Minibinder Design Against a Carboxymuconolactone Decarboxylase-like Domain

The target was a carboxymuconolactone decarboxylase-like domain-containing protein from Burkholderiales; the chain shown may be one domain of it: MSPRLNYHALAPKSAKALTQLAFTAGATLDKRLKELVNLRVSQINGCAFCIDMHWAELLRMGLEPRQVNALAGWREAHRFFDPKDRAALNWAEAVNAIPHRVPGDADFEELKRHFSEAEIAELTFCVGAIRVWNVLNASFHTPVPETPYVVG

The binder was a 76-residue minibinder, and the starting design was: SKEKFDKIAKDMGLTPSQMKVVDEFSRRGEKTKTDKEFFALKKELMKKARKVFKTDEEISDFIFLTPLYYFMFKVN

Folding the sequences together gives this model.
């Protein structure tokens, strides 16, 4: 199936700038954690292309299939997600819920227990960046490929 | 079309060495028949690209060009 629009080709400067942001945002964060956030936000936003890509990336990184499969239920899955993971996932969901919900002071204070202020800023940029990809790929019907897309 | 891909790549201001890798990717990408072959080629050429795309900005340029190519030519 063809996408509704090929935004890479139609808006190359914007797509290039987004690629650069996605590459630099959270570059100092644990790559496993960044990919968990990418997958979780993509699940919430219903972007099938992004779900497939980040799911495959986590498996290539060596995460257990059971752990990746449990991500949507992370609040109950203490076996798979430690307090630092859970703080980041909670923050990512709260940020992604804007405008319907804004992250609260309690969410921020819990995040500060596990992350520096610089890391929190980077994590929040990561959520923004994946959200923009979700918007583009879901809006323009980017097809799920025969084999999961590999970024790098 | 290949001409549109080449124009986008040229407009990015790539060095001759960088453009050589992009041209090789485009030429060899045309011959791939499956996603498996395409991503194997991409993995191989990513190694070459890292030798001439040195900065984070430069590397992100090559990373942008690969989905551009893929969605232009490998997805119906």
């Amino acid at each position: 199936m063809s996408p509704r629009l090929n935004y890479h080709a139609l808006a190359p400067k914007s797509a290039k700038a987004l690629t650069q942001l996605a590459f630099t945002a959270g570059a100092t964060l644990d790559k496993r954690l960044k990919e968990l956030v990418n997958l979780r936000v993509s699940q919430i936003n219903g972007c099938a292309f992004c779900i497939d890509m980040h799911w495959a990336e986590l498996l290539r990184m060596g995460l257990e299939p059971r752990q990746v499969n449990a991500l949507a239920g992370w609040r109950e899955a203490h076996r798979f997600f430690d307090p630092k993971d859970r703080a980041a996932l909670n923050w990512a969901e709260a940020v992604n819920a804007i405008p319907h919900r804004v992250p609260g002071d309690a969410d921020f204070e819990e995040l500060k227990r596990h992350f520096s202020e610089a890391e929190i800023a980077e994590l929040t940029f990561c959520v923004g960046a994946i959200r923009v990809w979700n918007v583009l790929n879901a809006s323009f019907h980017t097809p799920v490929p025969e084999t999961p897309y590999v970024v790098g | 079309s290949k001409e549109k891909f080449d124009k986008i790549a040229k407009d990015m201001g790539l060095t001759p060495s960088q453009m050589k890798v992009v041209d090789e990717f485009s030429r060899r990408g045309e011959k791939t028949k499956t996603d498996k072959e395409f991503f194997a080629l991409k993995k191989e050429l990513m190694k070459k690209a890292r030798k001439v795309f040195k900065t984070d900005e430069e590397i992100s340029d090559f990373i942008f060009l690969t989905p551009l190519y893929y969605f232009m030519f490998k997805v119906n």

Structures and binding outcomes alike were computed, never measured, so every result below is a prediction.

The site on the target combined helical residues, among them H8, A9, P12, K16, T19, Q20 and F23, with a C-terminal loop running through P143, E146, Y149 and V150. In the starting model, helix 4 of the binder carried most of the interface. Its I59, S60 and I63 lay against target F23, its D61 formed a salt bridge with target K16, and its F64 sat among target P12, A15, K16 and T19. Binder helix 3 covered the loop through D35, F39 and K42, while helix 1 added lighter contacts from K4, I8 and M12. Each mutant below was built on the best design so far.

1. The first mutant carried F64W, P67H and V75M. On the binder's helix 4, F64 packed against target P12, A15, K16 and T19, and P67 against H8 and Y149. V75, in the C-terminal tail, touched P143. The mutant was predicted to improve on the starting design and became the best design so far. W64 kept all of F64's contacts and added a hydrogen bond to H8, H67 hydrogen-bonded to Y149, and M75 reached P3 and T142 as well as P143. A likely reason is that larger or more polar side chains gave this mixed surface more to hold, though the three mutations cannot be ranked.

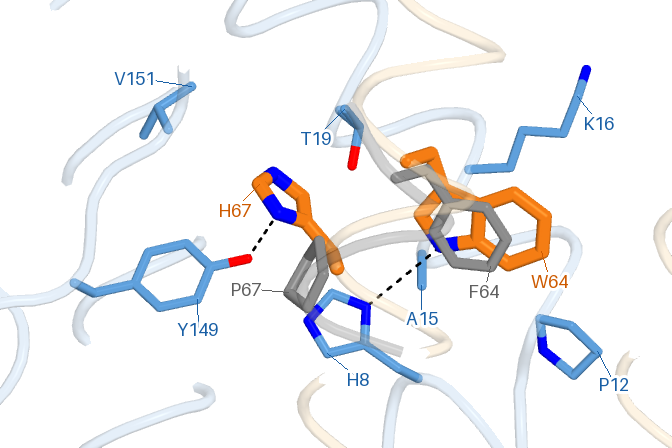
Close-up of F64W and P67H, with the old side chains gray, the new ones orange and target residues H8, P12, A15, K16, T19, Y149 and V151 blue. In every panel, a dashed line is a polar contact in that particular model; the description keeps to bonds found in a majority of the models.

2. The next mutant combined K43R and M72I. K43, on helix 3, had no steady contact with the target; M72, near the end of helix 4, only grazed N6 and A9. Predicted affinity went up, and this mutant became the best design so far. R43 now lay against V150, although close to the like-charged R60, and I72 settled against A9. The gain may reflect added apolar contact at both positions, outweighing some repulsion from R60.

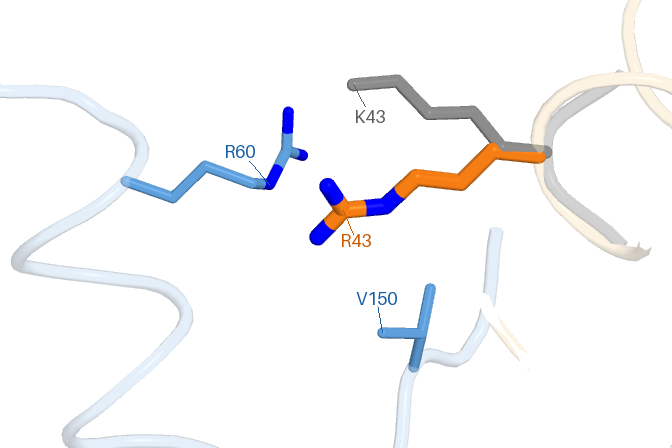
Close-up of K43R, with target residues R60 and V150 drawn.

3. This mutant paired M12Y with F71L. M12, on helix 1, made slight contact with target K16. F71, on helix 4, packed against H8, F49 and Y149, while its backbone hydrogen-bonded to N6. The mutant was predicted to bind far more weakly, so the best design so far was kept. The model gave no dependable placement for either new side chain, so contacts cannot explain the loss. Two mutations also came together, leaving the blame unassigned.

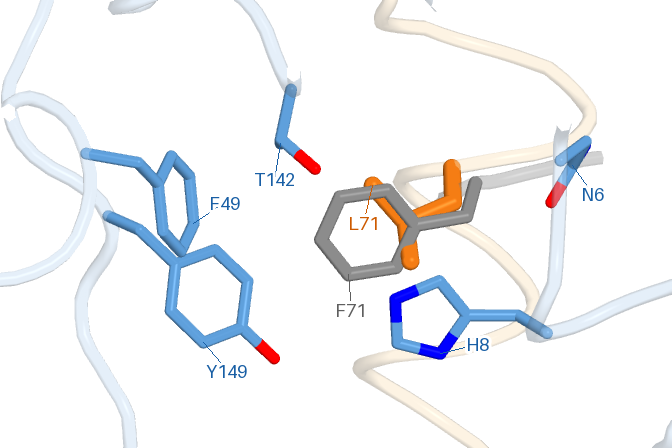
Close-up of F71L, with target residues N6, H8, F49, T142 and Y149 drawn.

4. Here the mutations were M46Q on helix 3 and I59G on helix 4. M46 packed against G152 at the target's C-terminus, and I59 against F23. Together they were predicted to impair binding severely, and the best design so far stood. Q46 only skimmed G152, and G59 had no steady contact at all. Glycine has no side chain to offer F23, which probably contributed, but the share due to M46Q is unknown.

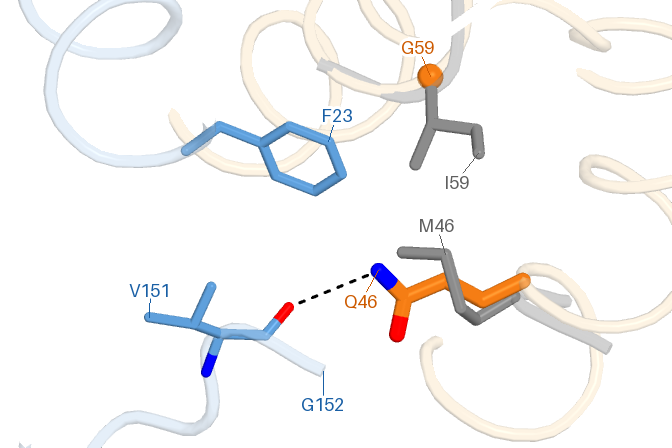
Close-up of M46Q and I59G, with target residues F23, V151 and G152 drawn.

5. Three mutations came together: K47E, F71W and N76R. K47 had no steady target contact, F71 held the H8, F49 and Y149 patch described above, and N76 in the tail brushed M1 and P143. For complex formation the prediction was essentially no difference, and the mutant was not carried forward. E47 still touched nothing. W71 gave up F49, Y149 and the N6 backbone bond, but packed against N6, Y7, H8 and T142. R76 came lightly near E146. Keeping an aromatic ring at 71 may have helped preserve the balance.

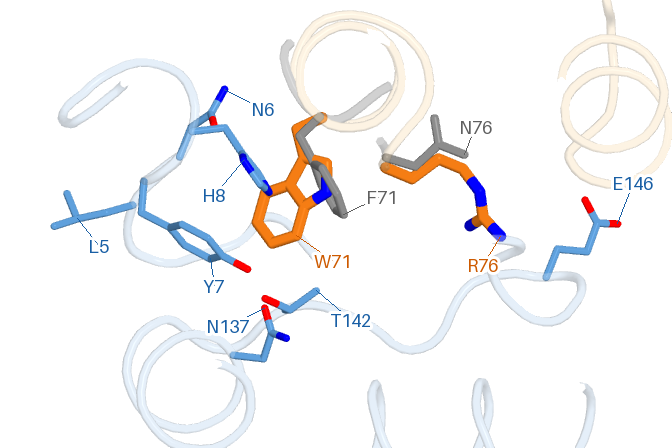
Close-up of F71W and N76R, with target residues L5, N6, Y7, H8, N137, T142 and E146 drawn.

6. This mutant carried K4S and F39H. K4, on helix 1, hydrogen-bonded through its side chain to the backbone of A9. F39, on helix 3, packed against P148, Y149 and V150. Contact with the target was predicted to weaken, and the mutant was dropped. S4 lost the bond to A9, and H39 kept Y149 and V150 but not P148. Serine is shorter than lysine and histidine more polar than phenylalanine, so either change could have contributed.

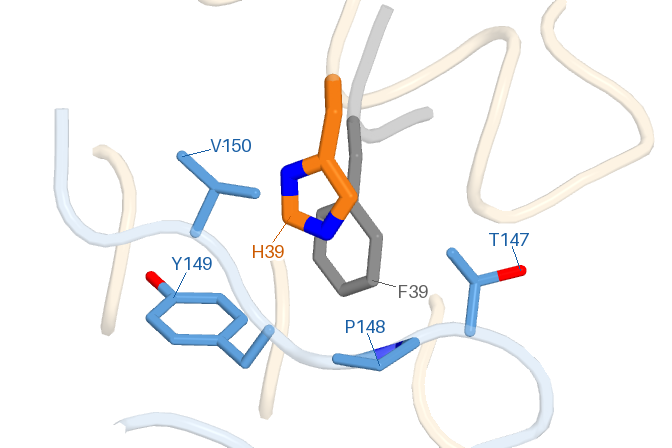
Close-up of F39H, with target residues T147, P148, Y149 and V150 drawn.

7. K4F, S60Q and F71L were made together. K4 supplied the bond to the A9 backbone, S60 on helix 4 packed against Q20 and F23, and F71 filled its patch around H8, F49 and Y149. The modelled outcome was a large loss relative to the best design so far, which was retained. F4 packed against A9 without the hydrogen bond, Q60 kept only F23, and L71 kept only H8. The shrunken contact at 71 fits the loss of a broad aromatic ring, but three mutations share the result.

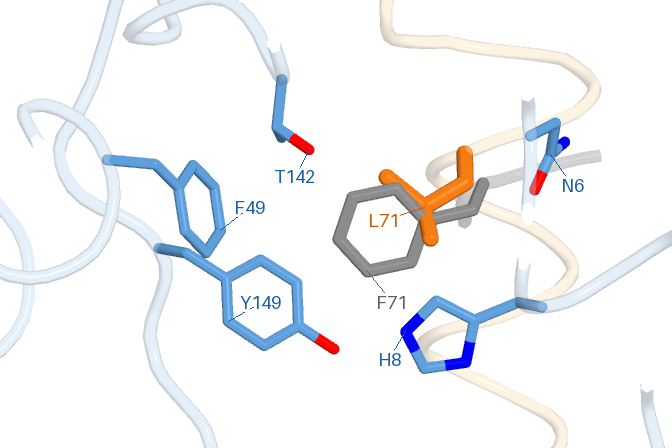
Close-up of F71L, with target residues N6, H8, F49, T142 and Y149 drawn.

8. The mutations were K36Y on helix 3 and E57K on helix 4. K36 hydrogen-bonded to T147 through its backbone, and E57 barely met Q20. The mutant was predicted to bind about as strongly as before, so it did not replace the best design so far. Y36 kept the backbone bond and also packed against T147, while K57 sat near the like-charged K16. A small gain and a small repulsion may have cancelled.

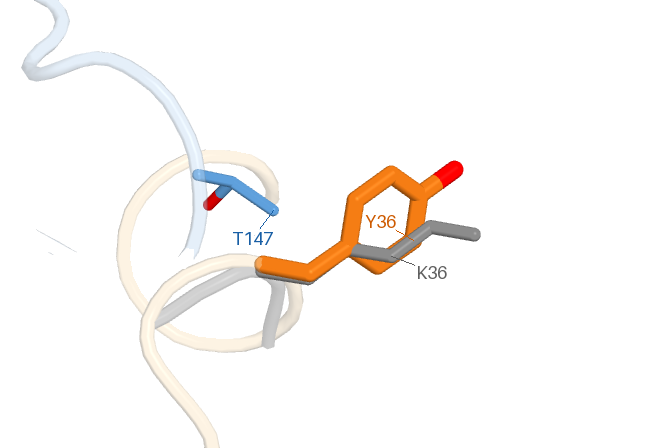
Close-up of K36Y, with target residue T147 drawn.

9. This mutant joined S60Y to L68E, both on helix 4. S60 packed against Q20 and F23; L68 lightly touched H8 and P12. Swapped into the best design so far, the pair was predicted to impair binding severely, and it was rejected. Y60 kept both of its neighbors, and E68 even gained a hydrogen bond to H8. The visible contacts therefore do not account for the loss, though a bulkier ring at 60 or a new charge at 68 could each carry a cost.

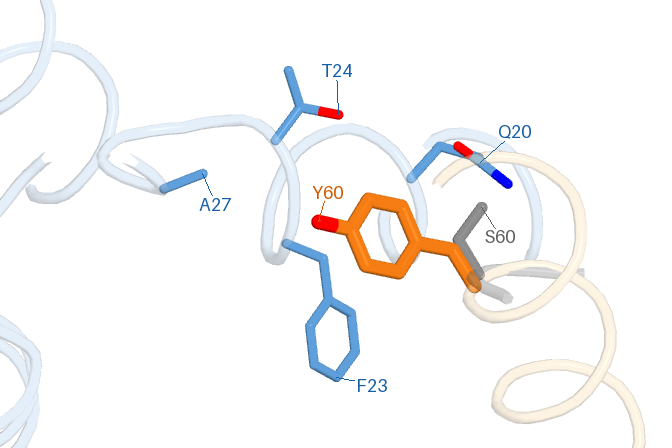
Close-up of S60Y, with target residues Q20, F23, T24 and A27 drawn.

10. E57D and F71M were tested together on helix 4. E57 grazed Q20, and F71 packed against H8, F49 and Y149 with its backbone bonded to N6. Predicted affinity went down sharply, and the best design so far was unchanged. D57 made no steady contact. M71 kept H8, F49 and the backbone bond but lost Y149. Methionine is apolar yet not aromatic, which may matter here, although E57D was also present.

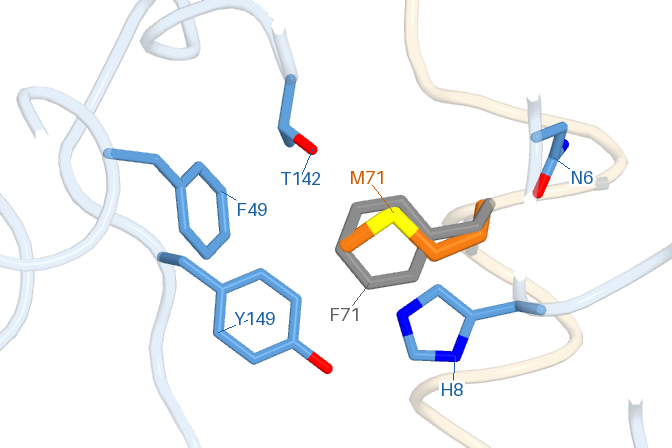
Close-up of F71M, with target residues N6, H8, F49, T142 and Y149 drawn.

11. The mutations were K4R, K36F and D56M. K4 bonded to the A9 backbone, K36 to T147 through its own backbone, and D56, at the start of helix 4, packed against F23. Predicted binding was comparable to that of the best design so far, and the mutant was not adopted. R4 kept the A9 bond, F36 kept its backbone bond and added packing on T147, and M56 reached T24 besides F23. Arginine shares lysine's positive charge, which may be why the bond survived.

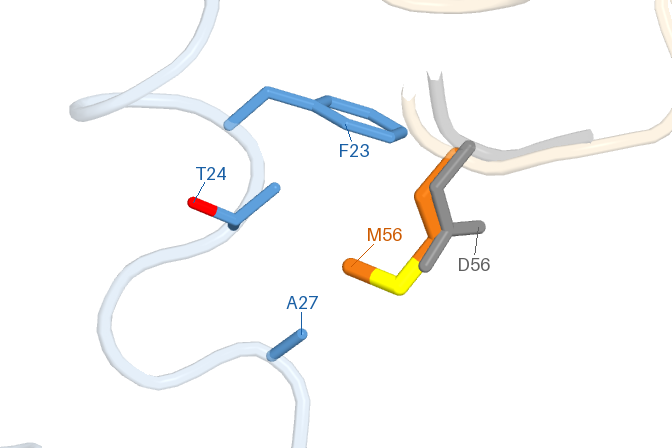
Close-up of D56M, with target residues F23, T24 and A27 drawn.

12. This mutant had D56K and I63L on helix 4. D56 packed against F23, and I63 against both T19 and F23. It was predicted to bind far more weakly and was set aside. K56 still packed against F23, whereas L63 lost T19. The differently branched leucine may have fitted less well, but the mutations were not separated.

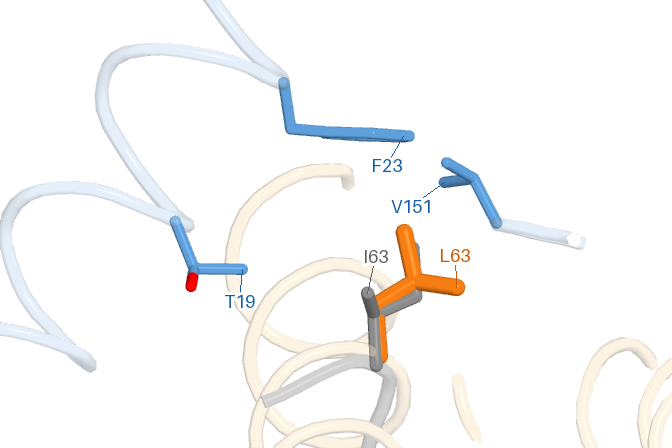
Close-up of I63L, with target residues T19, F23 and V151 drawn.

13. F73N, near the end of helix 4, came with N76Q at the final residue. F73 had no steady target contact, and N76 brushed M1 and P143. The computed result was a gain, and this mutant became the best design so far. N73 still touched nothing, and Q76 added only a slight touch on S2. The contacts do not explain the improvement.

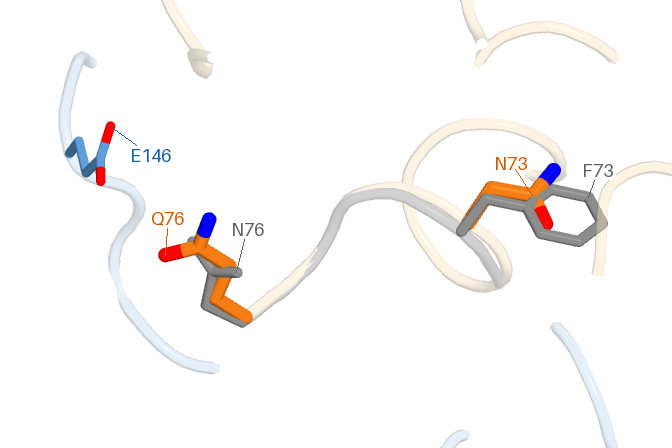
Close-up of N76Q and F73N, with target residue E146 drawn.

14. Two helix 1 mutations followed: K4E and M12F. K4 bonded to the A9 backbone, and M12 lightly touched K16. Contact with the target was predicted to weaken greatly, and the mutant was discarded. E4 had no steady contact, while F12 packed more firmly against K16. Reversing the charge at 4 probably cost the A9 bond, and the extra packing at 12 did not make up for it.

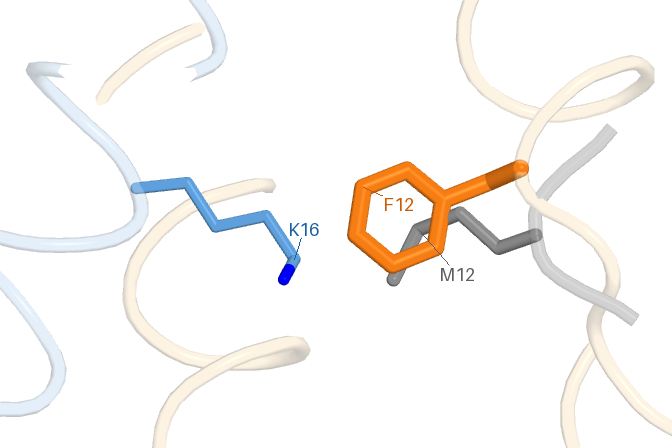
Close-up of M12F, with target residue K16 drawn.

15. M12F appeared again, now with R50K on helix 3. M12 grazed K16, and R50 grazed G152. The pair was predicted to weaken binding, and the best design so far remained. F12 again packed against K16, while K50 lost its slight contact. That small loss hardly explains the result.

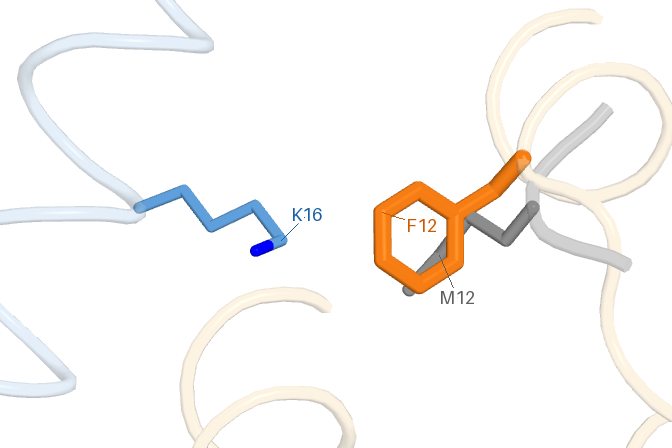
Close-up of M12F, with target residue K16 drawn.

16. M12F was combined with S1G and T55D. M12 made its slight contact with K16; S1 and T55, both in loops, had no steady target contact. A large loss in binding was predicted, and the mutant was not kept. F12 packed against K16 once more, and neither G1 nor D55 met the target, so the contacts leave the loss unexplained.

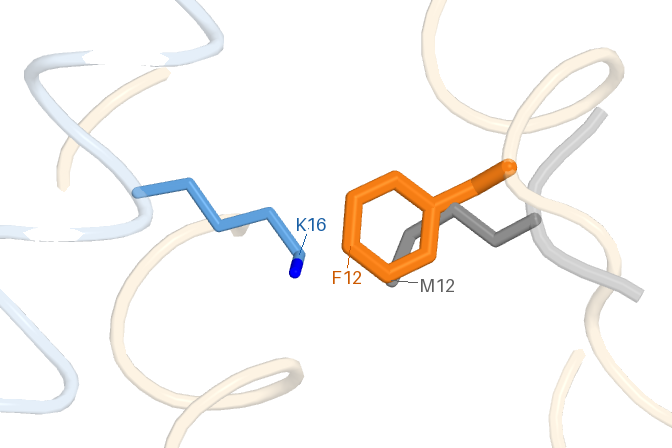
Close-up of M12F, with target residue K16 drawn.

The overall best was therefore mutant 13, predicted to bind far more strongly than the starting design: SKEKFDKIAKDMGLTPSQMKVVDEFSRRGEKTKTDKEFFALKRELMKKARKVFKTDEEISDFIWLTHLYYFINKMQ

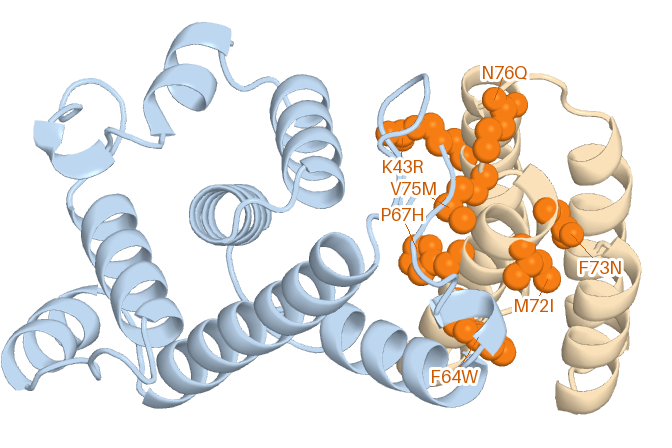
The whole final complex, with the target pale blue, the binder pale orange and the side chains that differ from the start shown as orange spheres.

What this target wants from a binder, as far as the predictions go, is a largely apolar helix 4 with a few well-placed polar groups. They favor W64 over target P12, A15, K16 and T19, H67 beside Y149, and isoleucine at 59 and 63 facing F23. At 71 they favor an aromatic ring: tryptophan was tolerated, whereas leucine and methionine appeared only in mutants predicted to be far weaker, always with partners. S60 and L68 are best left alone, since their replacements also fell in combinations with predicted losses. D61, which pairs with K16, was never varied.

On helix 1, position 4 favors a positive side chain that can bond to the A9 backbone. Arginine kept that bond; serine, phenylalanine and glutamate did not, and all three came in mutants predicted to be weaker. M12 is better kept, because tyrosine and phenylalanine there always accompanied predicted losses, even when packing on K16 increased. On helix 3, F39 and K42 cover the loop around Y149 and V150, R43 adds contact with V150, and position 36 accepts an aromatic residue without clear benefit.

The main things to avoid are glycine at 59, a negative charge at 4 or 68, and the assumption that more contact means a better predicted result. Most of these mutations were tested in company, so each lesson is a lead to be checked singly.